The target is a rhodanese-related sulfurtransferase from Cetobacterium, possibly a single domain of it: MIIEIGKEKALELLNNHQIMVIDARSAEEVEESETLTEDTINLTTEDKNHFDMMVNMLPKDVEYLIYSNNGISSLRLARTLEELGFERIYNLTDGIENFNVEMGS

The starting binder is a nanobody, numbered, like the target, straight along the chain shown: QVQLVESGGGLVQAGGSLRLSCTASGRTSNIPLMAWFRQAPGKEREFLATVDLRKGFTYYMDSVKGRFTISRDKGKNTVYLQMDSLKPEDTAVYYCTAVDGYRPDYVYWGQGTQVTVSS

The predicted pose of the binder on its target:
């Protein structure tokens, strides 16, 4: 199940100590910028062997918050993970770019 | 870089127990996950168990659930795999892995430790 969410719902989920957070951006993008949390896990489909290994290491019956720069590649990843048995995925619709830019701050 | 060193392998009789340990050293400040894999002769590497180093989640491959327990030494980058009720089919080289939080698509591997279960 994939649920598209905005910033307010994402902040609520991040206060939940049980949510797993995935950054769907490329390794280069993650290296050059901030992640949503300190325990964010980067995951992309670019290297199949690494992707398959990471999918094996991750629980599928817990909740995930997945994001990218603007919500597009993270939605694509979320659909792939759902096909692989991940049960509950929240996609940050506007991505981290809109998330870190506070209105008026 | 991160180095992983496994220890605790050896020869044990069926029904016995072993405790493996794995210590991460080097740039360890951002390692979100550590896990155990194994590889028996002539087979592909097989995932066994994962622990989340911040939240403490654990999960297991069904084949080892209830027999194997992954745990972490809080405050150290050391994980353990307690293996109980060992069977000859558990004979393999056991590998520790760690996910790199700074190289997000990179996973570190140890050199492995041999576990041999005799009947």
């Amino acid at each position: 199940m994939i649920i598209e969410i905005g910033k307010e719902k994402a902040l609520e989920l991040l206060n939940n100590h049980q949510i797993m957070v995935i950054d769907a951006r490329s390794a280069e993008e993650v290296e050059e910028s901030e992640t949503l949390t300190e325990d964010t896990i980067n995951l992309t489909t670019e290297d199949k062997n690494h992707f398959d290994m990471m999918v094996n290491m991750l629980p599928k019956d817990v909740e995930y918050l997945i994001y990218s720069n603007n919500g597009i590649s993270s939605l694509r990843l979320a659909r792939t993970l759902e096909e692989l048995g991940f049960e509950r995925i929240y996609n940050l619709t506007d991505g981290i770019e809109n998330f870190n830019v506070e209105m008026g701050s | 870089q991160v180095q992983l060193v496994e220890s605790g392998g050896g020869l044990v009789q069926a029904g016995g127990s072993l405790r493996l340990s794995c210590t991460a050293s080097g740039r360890t400040s951002n390692i979100p996950l550590m896990a155990w894999f194994r590889q028996a002769p002539g087979k592909e590497r097989e995932f066994l168990a994962t622990v989340d180093l911040r939240k403490g989640f654990t999960y297991y491959m069904d084949s080892v659930k209830g027999r194997f327990t992954i745990s972490r030494d809080k405050g150290k980058n050391t994980v353990y795999l307690q293996m109980d009720s060992l069977k000859p089919e558990d004979t393999a080289v056991y590998y520790c892995t760690a996910v790199d939080g700074y190289r997000p698509d990179y996973v570190y591997w140890g050199q492995g430790t041999q576990v041999t279960v005799s009947s």

Every structure and outcome below was computed, read from a model's own scoring of the interface, and none was measured in a laboratory.

Trial 1 combined Y59W + V107I. In the binder's CDR2, Y59 lay against the target's M57, L58 and P59, while V107, in CDR3, rested on M53. Under Y59W + V107I, the interface with the target was predicted to become stronger, so both substitutions entered the reference. W59 now touched only P59, but I107 reached H50 and M54 as well as M53. The longer, greasy isoleucine probably suited this methionine-rich surface, though the pair was not tested separately.

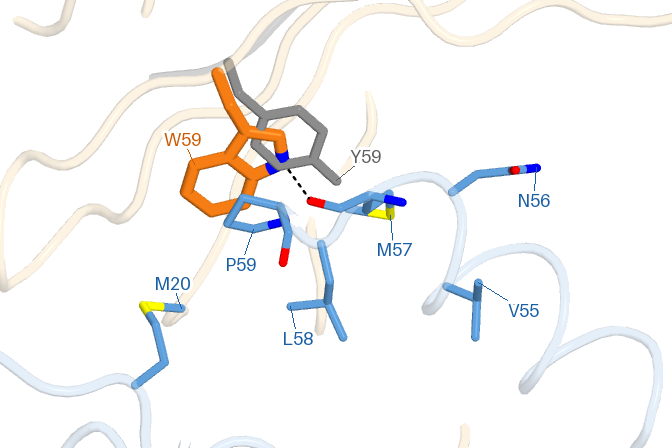
Close-up of Y59W, with the old side chain in gray, the new one in orange and the target's M20, V55, N56, M57, L58 and P59 in blue. The close-ups each come from a single predicted structure, whose polar contacts are dashed; a bond that most other predictions lack is treated as absent in the text.

Trial 2 combined N30D + Y102E + D105G + I107V. N30 in CDR1 grazed the target's E38, and Y102 in CDR3 grazed E31. D105 leaned on A27 with its negative charge close to E31, and I107 covered H50, M53 and M54. The predicted outcome of the four substitutions was a large loss of binding to the target, and the reference stayed as it was. D30 and E102 held no lasting contact, G105 made a backbone hydrogen bond to H50, and V107 kept only M53. Elsewhere, R54 lost its salt bridge with E38, and F57 left M20. Two new acids facing an acidic stretch of target may have contributed, but the four effects cannot be separated.

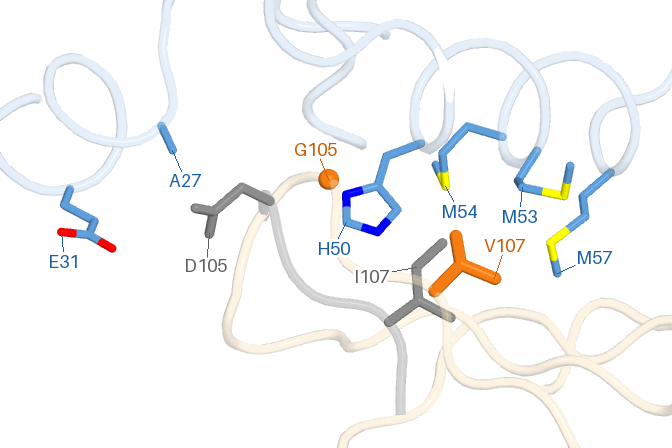
Close-up of I107V and D105G, with the target's A27, E31, H50, M53, M54 and M57.

Trial 3 combined L33I + T50Y. L33, in CDR1, rested on the target's I41. T50, in CDR2, touched M57 and used its side chain to hydrogen-bond that residue's backbone. With L33I + T50Y made, recognition of the target was predicted to deteriorate severely, and the reference was kept. The model could not place the variant reliably, so there are no new contacts to interpret. Tyrosine is far bulkier than threonine and may not have fitted there, but the share due to L33I is unknown.

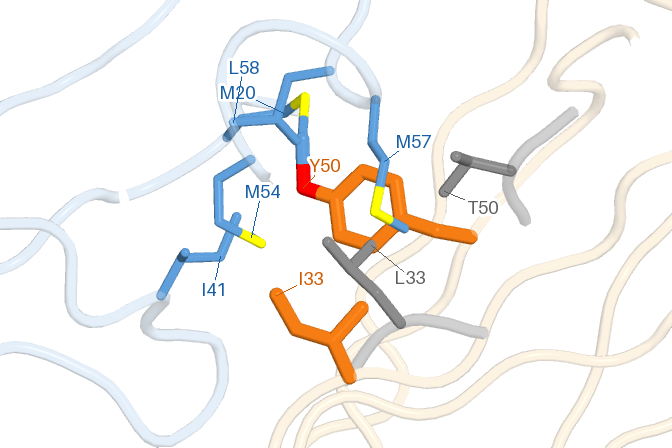
Close-up of L33I and T50Y, with the target's M20, I41, M54, M57 and L58.

Trial 4 made L33F alone, at the CDR1 position that rested on I41. Under L33F, the interface with the target was predicted to become weaker, and leucine stayed in the reference. F33 still met I41, while the binder as a whole settled differently: R54 came to lie along E38, and W59 against M20. These contacts do not explain the loss.

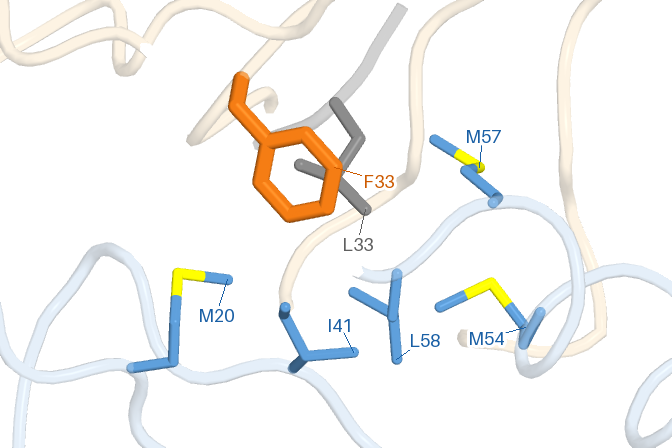
Close-up of L33F, with the target's M20, I41, M54, M57 and L58.

Trial 5 combined V99G + P104K, both in CDR3. V99 sat against the target's M54 and M57. P104 touched A27, V30 and N42, and its backbone hydrogen-bonded H50. The predicted outcome of V99G + P104K was a large loss of binding to the target, and neither substitution was kept. G99 only skimmed the two methionines, and K104 found no lasting partner, although K55 gained a hydrogen bond to the backbone of I19. Glycine has no side chain with which to cover the methionines, a likely part of the cost, but this pair alone could not divide the blame.

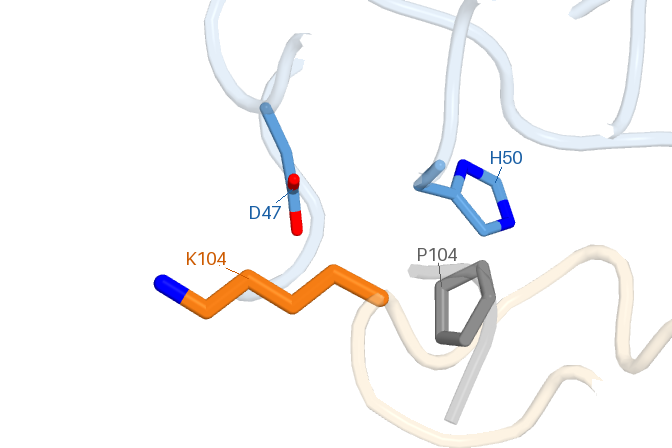
Close-up of P104K, with the old binder laid onto the new pose and the target's D47 and H50 drawn.

Trial 6 made V99G by itself, again removing the side chain that covered M54 and M57. With V99G made, recognition of the target was predicted to deteriorate severely, so valine stayed. The variant had no trustworthy placement. Even so, the trial showed that this one substitution was enough for a large predicted loss, probably because a hydrophobic contact with the methionines disappeared.

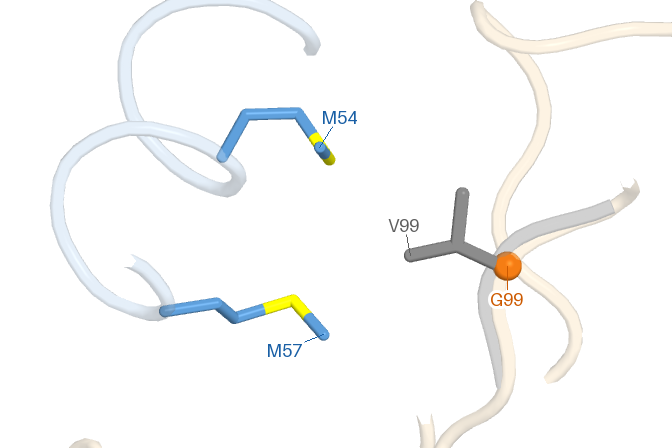
Close-up of V99G, with the variant laid onto the earlier design's pose and the target's M54 and M57 drawn.

Trial 7 made L33W, returning to the CDR1 leucine on I41. Under L33W, the interface with the target was predicted to become weaker, and the reference was unchanged. Yet W33 touched more than leucine had, reaching M20 and L58 as well as I41, and K55 gained a hydrogen bond to the backbone of I19. The contacts therefore do not account for the result; more contact did not bring a better prediction.

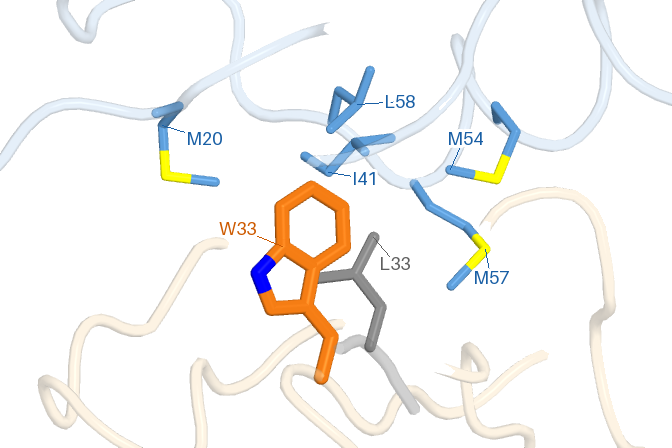
Close-up of L33W, with the target's M20, I41, M54, M57 and L58.

Trial 8 made P32I, next door in CDR1, where proline merely brushed the target's D39 and I41. The predicted outcome of P32I was a gain in binding to the target, and I32 joined the reference. The new side chain settled firmly against both residues, while L33 reached M57 and K55 met Q18. Isoleucine probably offered I41 a larger hydrophobic surface than proline had.

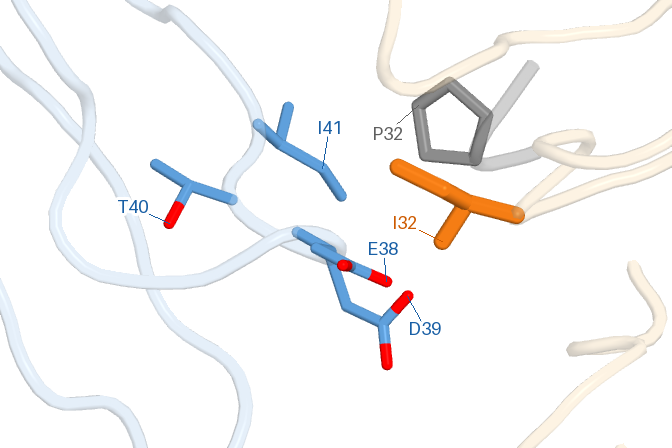
Close-up of P32I, with the target's E38, D39, T40 and I41.

Trial 9 combined L33S + F57W + G101S + P104A. L33 touched I41 and M57, F57 in CDR2 covered M20, and G101 in CDR3 grazed E38. P104 touched V30, I41 and N42, and shared a backbone-to-backbone hydrogen bond with N42. With all four made, recognition of the target was predicted to deteriorate severely, and none was kept. No dependable pose emerged, so the contacts cannot say which change mattered. Swapping leucine for small, polar serine is one plausible contributor.

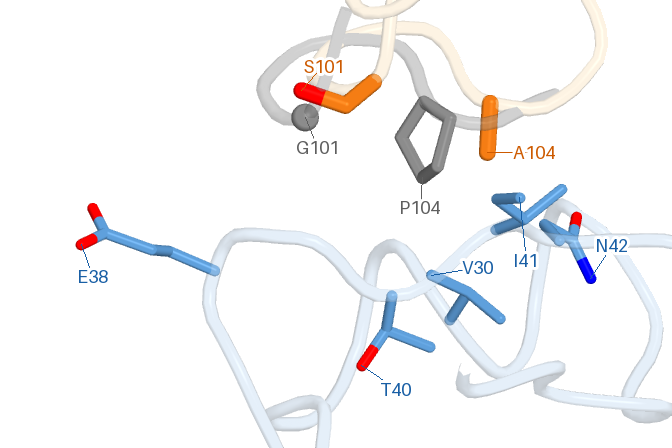
Close-up of P104A and G101S, with the target's V30, E38, T40, I41 and N42.

Trial 10 made Y102P in CDR3, where the tyrosine had no lasting contact with the target. Under Y102P, the interface with the target was predicted to become weaker, so tyrosine stayed. P102 brushed V30, T40 and N42, but L33 lost M57 and D105 lost A27. Those losses at neighboring positions may have outweighed the faint new touches.

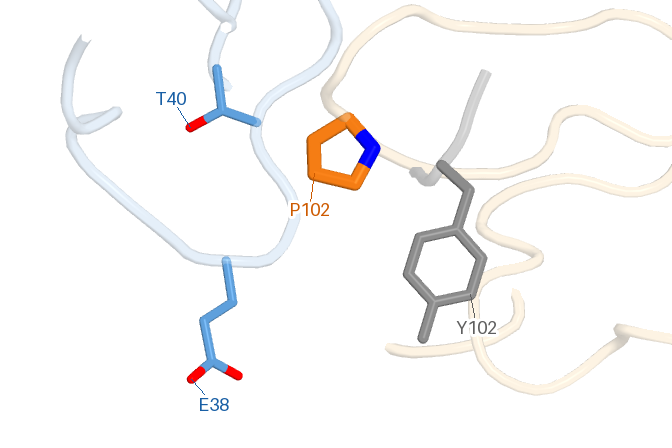
Close-up of Y102P, with the old binder laid onto the new pose and the target's E38 and T40 drawn.

Trial 11 combined P104F + I107T. P104 held V30, I41 and N42, with its backbone bonded to that of N42, and I107 covered H50, M53 and M54. The predicted outcome of P104F + I107T was a loss of binding to the target, and the reference stood. F104 moved to D47 and H50, with a backbone hydrogen bond to H50. T107 hydrogen-bonded H50 but kept only M53 of the two methionines. T97 reached M57 and R103 formed a salt bridge with E31, while D105 left A27. Threonine's smaller, more polar side chain may have covered the methionines less well, though the effect of P104F cannot be separated.

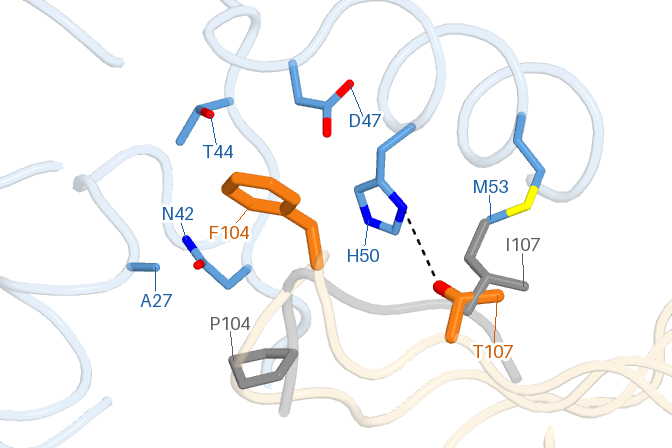
Close-up of P104F and I107T, with the old binder laid onto the new pose and the target's A27, N42, T44, D47, H50 and M53 drawn.

Trial 12 combined D52F + W59Y + D100R + Y102P. In CDR2, D52 grazed M20 and W59 lay on L58 and P59. In CDR3, D100 and Y102 had no lasting contacts. With the four made together, recognition of the target was predicted to improve, and all four entered the reference. F52 covered M20, L58 and P59; Y59 touched M57, L58 and P59; P102 met V30; R100 still touched nothing steadily. K55 bonded the backbone of I19, R103 met E31 and P104 met A27, while L33 lost I41 and M57, and R54 lost its salt bridge with D39. Replacing a charged aspartate with an aromatic ring beside greasy residues is a likely contributor, but no single substitution can claim the gain.

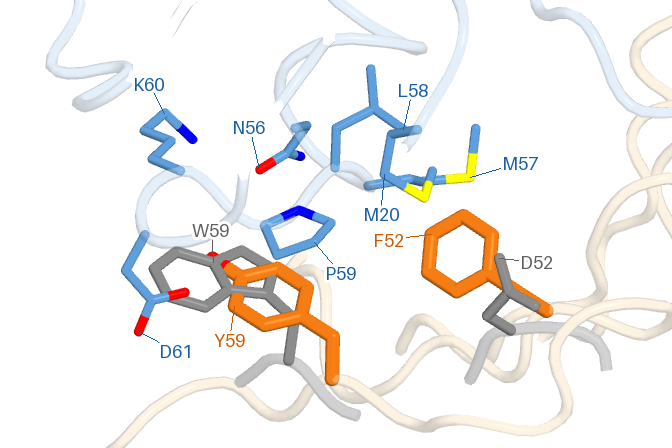
Close-up of W59Y and D52F, with the target's M20, N56, M57, L58, P59, K60 and D61.

Trial 13 combined K55P + V99I + I107K. K55, in CDR2, touched Q18 and M20, bonded the backbone of I19 and formed a salt bridge with D39. V99 covered M54 and M57, and I107 covered H50, M53 and M54. Under K55P + V99I + I107K, the interface with the target was predicted to become much weaker, and the reference was kept. P55 only grazed Q18, I99 only grazed M57, K107 had no lasting contact, and R54 came away from E38. Proline cannot replace lysine's charge, and a charged lysine is a poor match for methionines; either could have contributed.

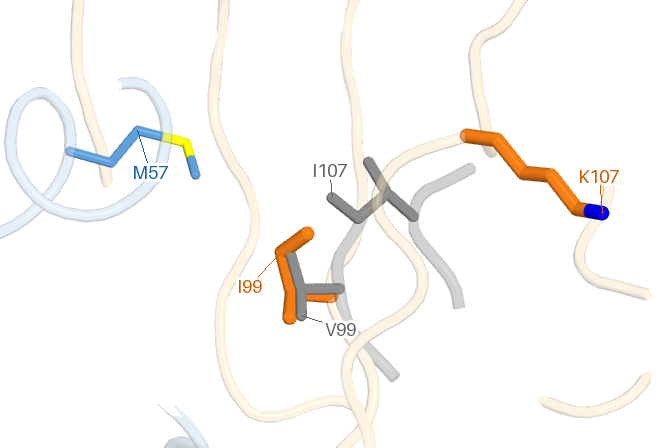
Close-up of I107K and V99I, with the old binder laid onto the new pose and the target's M57 drawn.

Trial 14 combined L33F + D105T + Y106I. By now L33 only grazed M57, D105 held its negative charge near the target's D47, and Y106, also in CDR3, had no lasting contact. The predicted outcome of L33F + D105T + Y106I was a gain in binding to the target, and all three were carried forward. F33 covered M54, M57 and L58. T105 touched N42 and M54, its side chain bonding the backbone of N42 and its own backbone bonding H50. I106 still touched nothing steadily. K55 added a bond to the backbone of H17, P102 met T40, and R103 exchanged E31 for V30, while R54 left E38's surface. Removing a like charge near D47 probably helped, though the three were not separated.

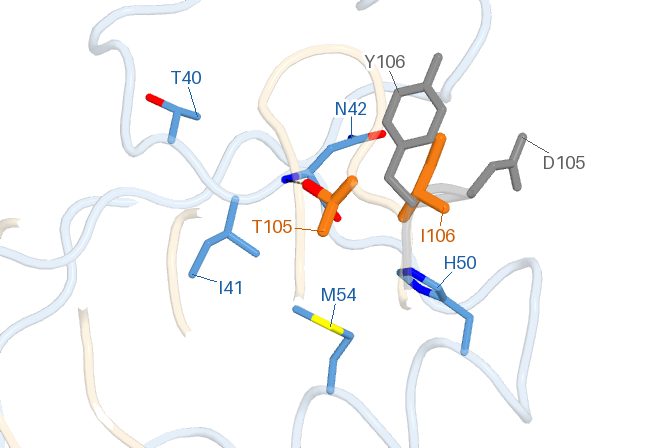
Close-up of D105T and Y106I, with the old binder laid onto the new pose and the target's T40, I41, N42, H50 and M54 drawn.

Trial 15 made R54S in CDR2, where arginine formed salt bridges with E38 and D39 and lay against D39. With R54S made, recognition of the target was predicted to continue essentially unaltered, so arginine stayed in the reference. S54 merely grazed D39. The salt bridges may have earned little overall because charged groups must give up water to pair.

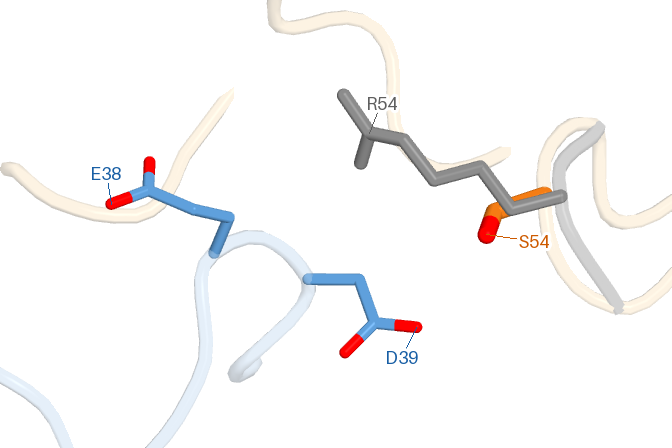
Close-up of R54S, with the target's E38 and D39.

Trial 16 combined F33Y + R54T + K55M + Y59W. F33 covered M54, M57 and L58; R54 paired with E38 and D39. K55 bonded the backbones of H17 and I19, touched M20 and paired with D39, and Y59 covered M57, L58 and P59. Under these four substitutions, the interface with the target was predicted to become much weaker, and none was kept. Y33 met only I41, T54 hydrogen-bonded D39, M55 just grazed D39, and W59 touched P59 and V62. I32 lost I41, A35 lost M57 and F47 lost N56. Methionine cannot supply lysine's charge for D39, one probable cost among several.

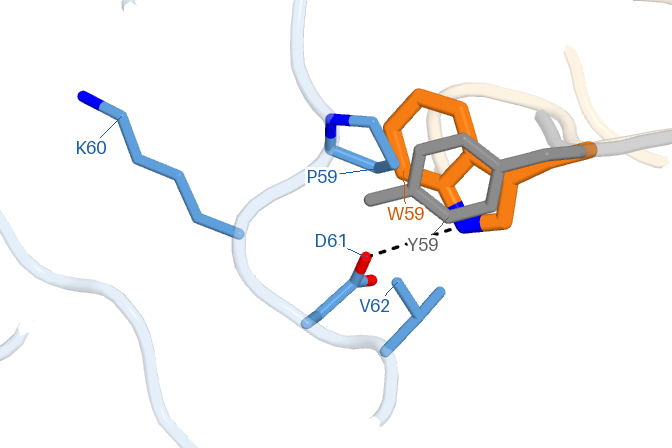
Close-up of Y59W, with the old binder laid onto the new pose and the target's P59, K60, D61 and V62 drawn.

The best design overall was the one reached in trial 14, predicted to bind far better than the start: QVQLVESGGGLVQAGGSLRLSCTASGRTSNIIFMAWFRQAPGKEREFLATVFLRKGFTYYMDSVKGRFTISRDKGKNTVYLQMDSLKPEDTAVYYCTAVRGPRPTIIYWGQGTQVTVSS

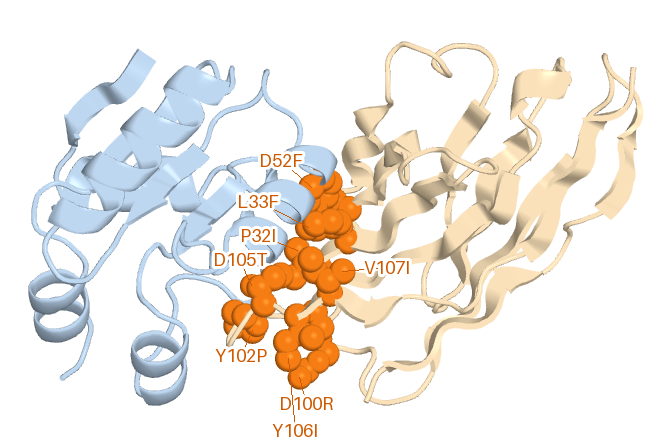
The whole final complex, with the target in pale blue, the binder in pale orange and the side chains that differ from the start as orange spheres.

The predictions favor a binder that covers the target's greasy surface, formed by M53, M54, M57, L58 and P59 with M20 and I41 nearby, and that meets its polar rim with a few well-placed partners.

The clearest lessons come from substitutions made alone. Position 99 needs a hydrophobic side chain: glycine there was enough for a large predicted loss, and isoleucine did not rescue its combination, so valine remains the safest choice. Position 32 favors isoleucine over proline, against I41. Arginine at 54 looks replaceable, at least by serine, despite its salt bridges.

Other lessons carry more doubt. Position 107 seems to want isoleucine over the methionines, since valine, threonine and lysine each appeared only in losing combinations. Lysine at 55 looks valuable for pairing with D39 and bonding nearby backbone; proline and methionine both came with large losses, but never alone. Phenylalanine at 52 and threonine at 105 arrived in winning groups, and proline at 104 outlasted lysine, alanine and phenylalanine, all tried in company. An aromatic residue suits 59, with tyrosine or tryptophan unresolved.

Context matters too. Phenylalanine at 33 and proline at 102 were each predicted to weaken binding alone, yet each belonged to a later winning group. What to avoid is a bare glycine at 99, charge or lost bulk over the methionines and, more tentatively, new acids facing E31, E38, D39 and D47.